Interviewer: The target is the PH domain of human MRCK beta, a serine/threonine-protein kinase: GTAYKGHVKVPKPTGVKKGWQRAYAVVCDCKLFLYDLPEGKSTQPGVIASQVLDLRDDEFSVSSVLASDVIHATRRDIPCIFRVTASLLGAPSKTSSLLILTENENEKRKWVGILEGLQS

The starting minibinder is: SEAERQRRFLARARVRLAKRGITFDEKNLTITVTDKKTGVSKTHTMPSYEVLYANVKAIVALQ

Designer: All structures and binding outcomes here are computational predictions, not measurements.

Interviewer: Binder L62, on helix 2, rests against target V26 and Y35. What does L62→W do?

Designer: It improves predicted binding, making this mutant the incumbent. Tryptophan keeps target Y35 and trades V26 for P45, perhaps helped by its broad ring.

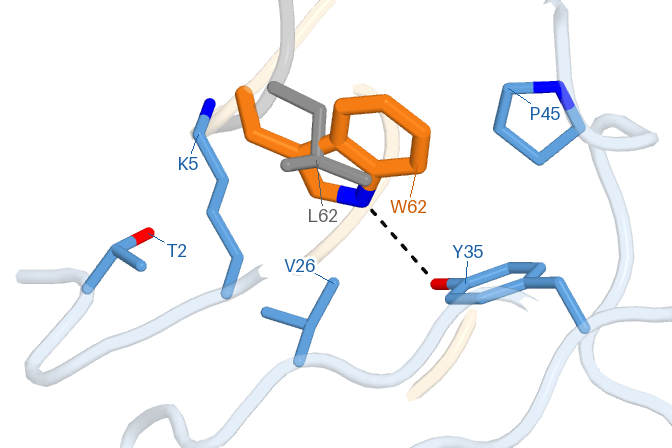
L62→W is shown with the old side chain gray, the new one orange, and target residues, including V26, Y35 and P45, blue. Here and below, any dashes link polar atoms that lie close in one sampled model; the discussion ignores those that don't recur across predictions.

Interviewer: Binder N55 hydrogen-bonds to the backbone of target A49, W62 meets target Y35 and P45, and Q63 grazes target G46 and V47. What about N55→L, W62→V and Q63→I?

Designer: Predicted binding is greatly reduced. The binder sits differently, with L55 on target Y35, V62 on R22 and L37, and I63 on P38. Losing the hydrogen bond may contribute, but the mutations' effects are entangled.

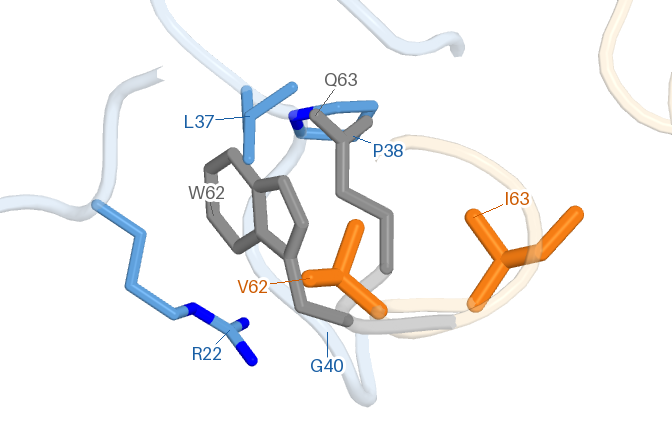
W62→V and Q63→I appear near target R22, L37 and P38, with the old binder overlaid on the new pose.

Interviewer: On strand 3, binder M46 touches target I48. How does M46→D fare?

Designer: It underperforms badly in silico, with no reliable placement. A charge probably sits poorly against that hydrophobic isoleucine.

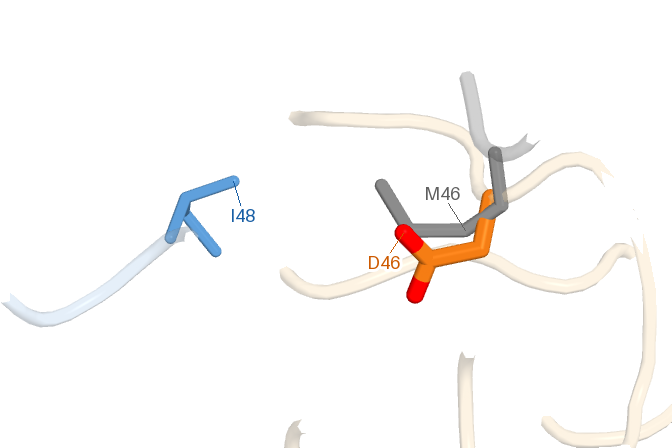
M46→D is shown beside target I48.

Interviewer: Binder H44 also touches target I48. And H44→M?

Designer: It is predicted to weaken binding. Methionine still meets I48, and binder W62 gains target T2, so the contacts don't explain the loss.

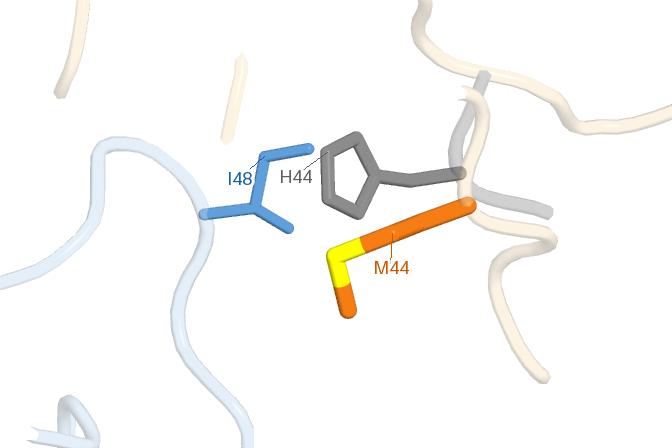
H44→M is shown beside target I48.

Interviewer: Binder E50 lies against target L89 and G90, A58 against F33, and W62 against Y35 and P45. What comes of E50→Y, A58→L and W62→I?

Designer: Predicted binding is probably reduced. Y50 keeps the same partners and L58 adds target C28, but I62 has no lasting contact and binder V51 leaves target L89. Those losses may outweigh the gain.

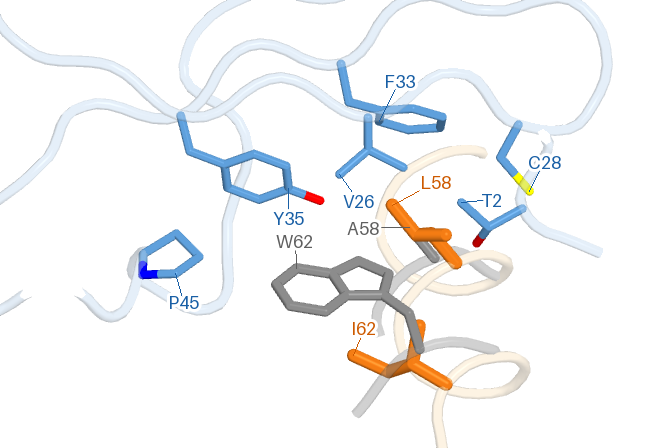
A58→L and W62→I appear with target C28, F33, Y35 and P45.

Interviewer: On strand 2, binder V33 contacts target V47. What about V33→Y?

Designer: Predicted binding is essentially unchanged, so the incumbent stays. Tyrosine also contacts V47, suggesting room for a ring but little benefit.

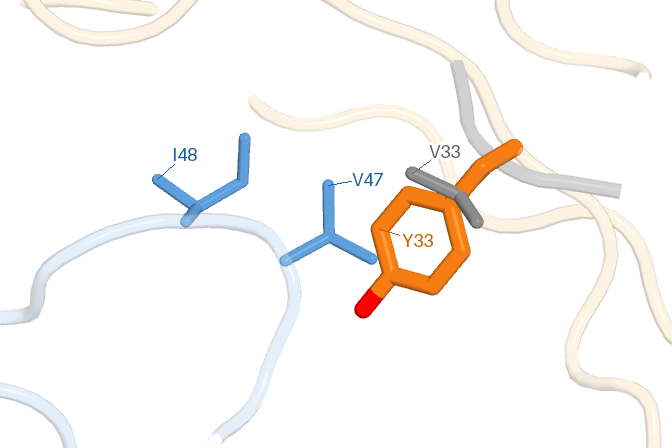
V33→Y appears with target V47 and I48.

Interviewer: Binder A54 nestles against target K31 and F33, W62 meets Y35 and P45, and Q63 skims G46 and V47. How do A54→Y, W62→L and Q63→I do?

Designer: Together they are predicted to weaken binding sharply, and no dependable pose emerges. Tyrosine may be too bulky for alanine's place, though this mutant doesn't isolate it.

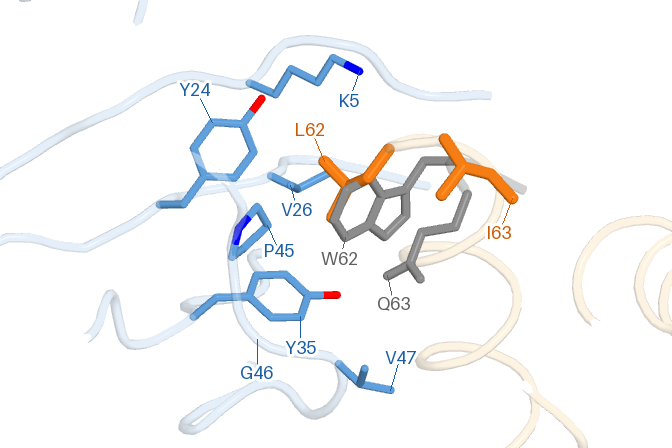
W62→L and Q63→I appear with target V26, Y35, P45, G46 and V47.

Interviewer: Back at binder V33, against target V47, what does V33→D do?

Designer: Predicted binding is greatly reduced, and the binder's placement becomes uncertain. Since valine and tyrosine both fit, the likely problem is burying a charge.

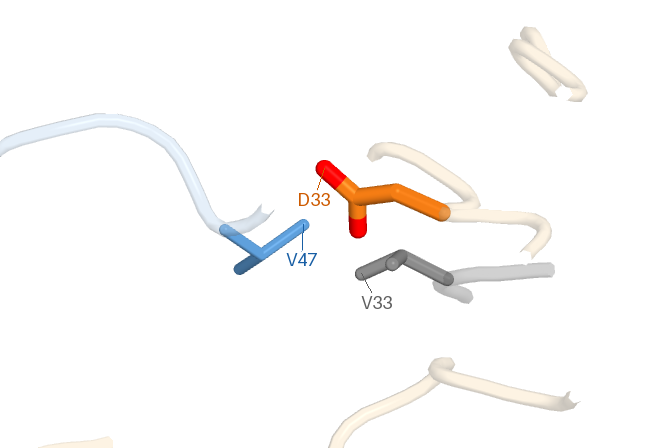
V33→D is shown beside target V47.

Interviewer: Binder M46 touches target I48, N55 bonds to the A49 backbone, and W62 meets Y35 and P45. What about M46→F, N55→H and W62→L?

Designer: This mutant outperforms the incumbent in silico and replaces it. F46 keeps target I48, H55 retains the hydrogen bond while pressing against I48 and A49, and L62 returns to V26 and Y35. Elsewhere, binder I22 gains target V47, K57 meets target D29, and E50 nears the like-charged target D54. Fuller packing around a preserved hydrogen bond may explain the gain, but no single mutation can take credit.

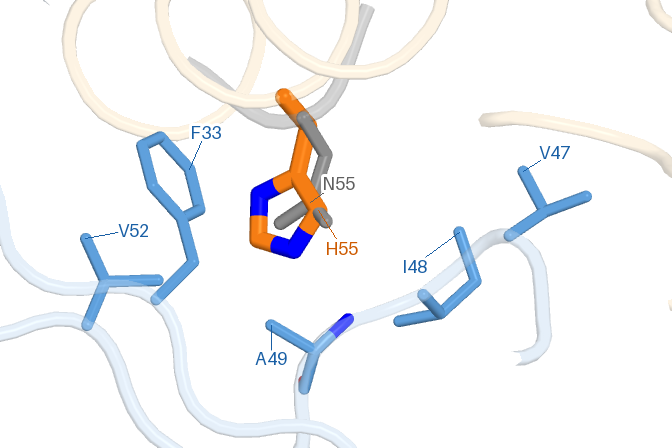
N55→H appears with target F33, V47, I48, A49 and V52.

Interviewer: Binder A58 sits on target F33. What follows from A58→K?

Designer: A large drop in predicted binding. Lysine keeps F33 and hydrogen-bonds to target Y35, but binder A54, H55 and L62 lose their packing against target F33, A49 and V26, respectively. The long side chain plausibly props the helix away.

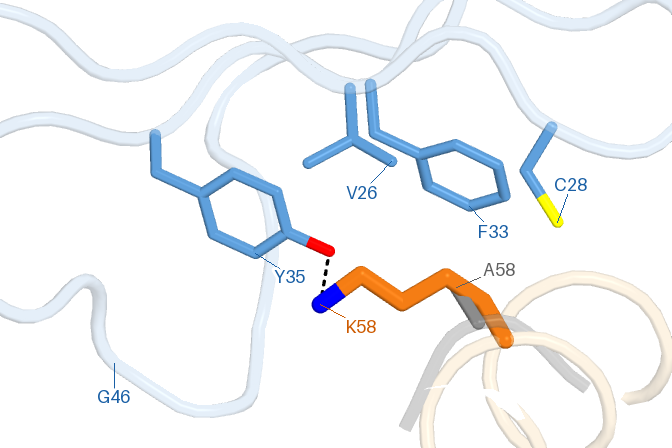
A58→K appears with target V26, F33 and Y35.

Interviewer: Binder K57 forms a salt bridge with target D29. And K57→N?

Designer: Predicted binding is slightly improved, and the mutation joins the incumbent. Asparagine only brushes target C28 and D29, and binder H55 loses its packing against target A49, so the contacts leave this gain unexplained.

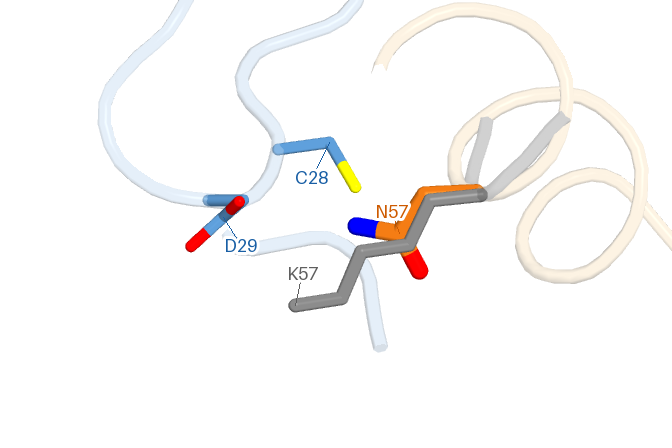
K57→N appears with target C28 and D29.

Interviewer: Binder K37 and V40 have no consistent target partners, while N57 brushes target C28 and D29. What do K37→D, V40→E and N57→K do?

Designer: They leave predicted binding about the same, and none is kept. D37 and E40 stay off the interface. The bridge to target D29 returns, binder E50 gains one with target R56, and H55 regains its packing on target A49. These salt bridges seem to add little.

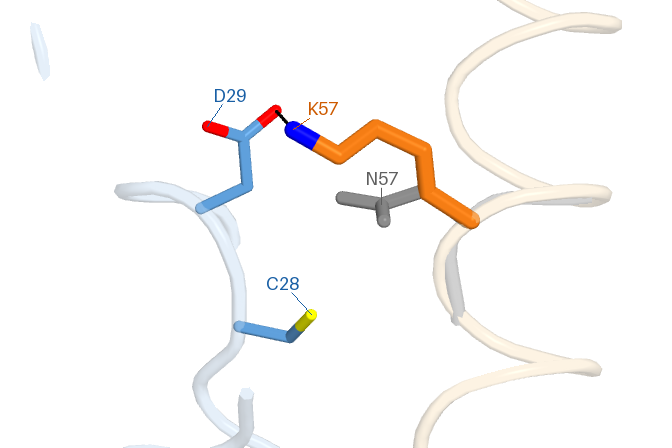
N57→K appears with target C28 and D29.

Interviewer: Binder I22, on strand 1, leans on target V47, while V51 meets target L89 and A54 meets target K31 and F33. How do I22→L, V51→Y and A54→M fare?

Designer: They are predicted to weaken binding greatly, leaving no trustworthy pose. The two larger side chains on helix 2 may crowd the interface, though any of the three mutations could contribute.

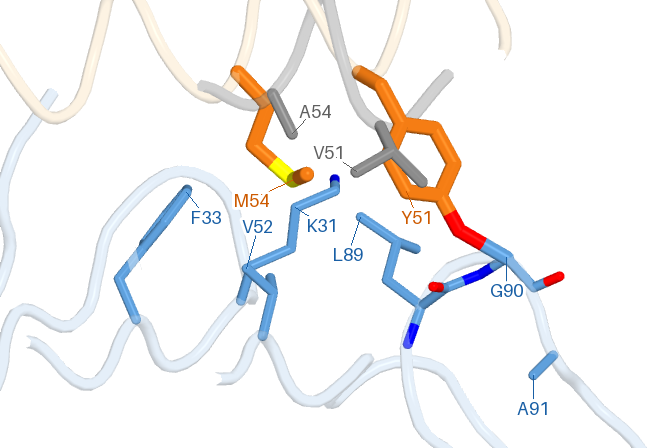
A54→M and V51→Y appear with target K31, F33 and L89.

Interviewer: Binder I31 touches target I48, V51 touches L89, and H55 meets I48 and bonds to the A49 backbone. What about I31→F, V51→W and H55→W?

Designer: The mutant underperforms heavily in silico. The binder shifts, putting W51 on target K31, V52, D54 and L89, and W55 on target F33, A49, V52 and L89. Binder E50 even bridges to target K31 and R56. Yet the backbone hydrogen bond disappears, binder F46 leaves target I48, and F31 hardly reaches it. The new contacts apparently cannot replace those.

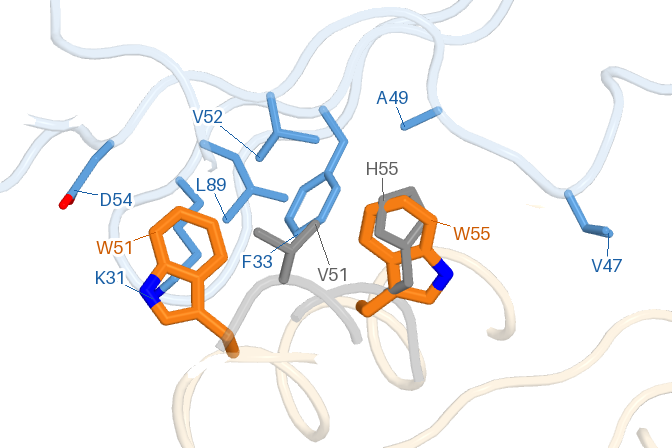
H55→W and V51→W appear with target K31, F33, A49, V52, D54 and L89.

Interviewer: Which design comes out best overall?

Designer: The one carrying M46→F, N55→H and K57→N, with leucine restored at position 62. It far outperforms the start in silico, and its interface is confidently predicted: SEAERQRRFLARARVRLAKRGITFDEKNLTITVTDKKTGVSKTHTFPSYEVLYAHVNAIVALQ

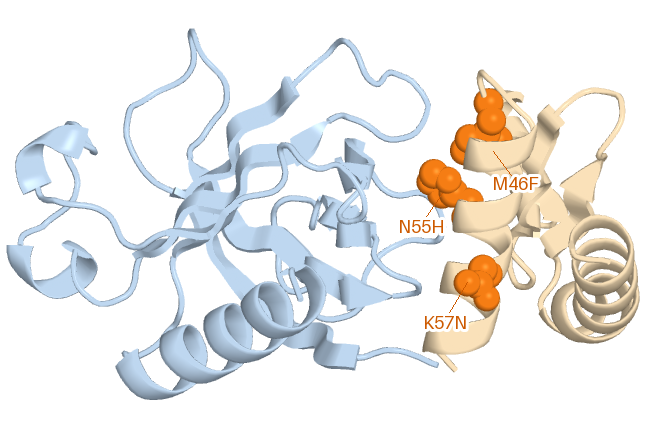
The final complex shows the target in pale blue and the binder in pale orange, with side chains that differ from the start as orange spheres.

Interviewer: What does this target want from a binder?

Designer: The predictions favor uncharged, mostly hydrophobic cover for the target's V47 and I48 loop. Binder I22, V33 and I59 meet target V47, while binder I31, H44, F46 and H55 surround target I48. Binder position 55 appears to need a side chain that hydrogen-bonds to the target A49 backbone, as histidine and asparagine do.

Along helix 2, they favor small residues at binder positions 54 and 58 against target F33, valine at 51 against target L89, and leucine or tryptophan at 62 against target Y35. They disfavor aspartate at binder positions 33 and 46, methionine at 44 and lysine at 58. Bulk at 51 and 54 also looks risky, though that evidence comes only from combined mutations. The salt bridge to target D29 appears dispensable.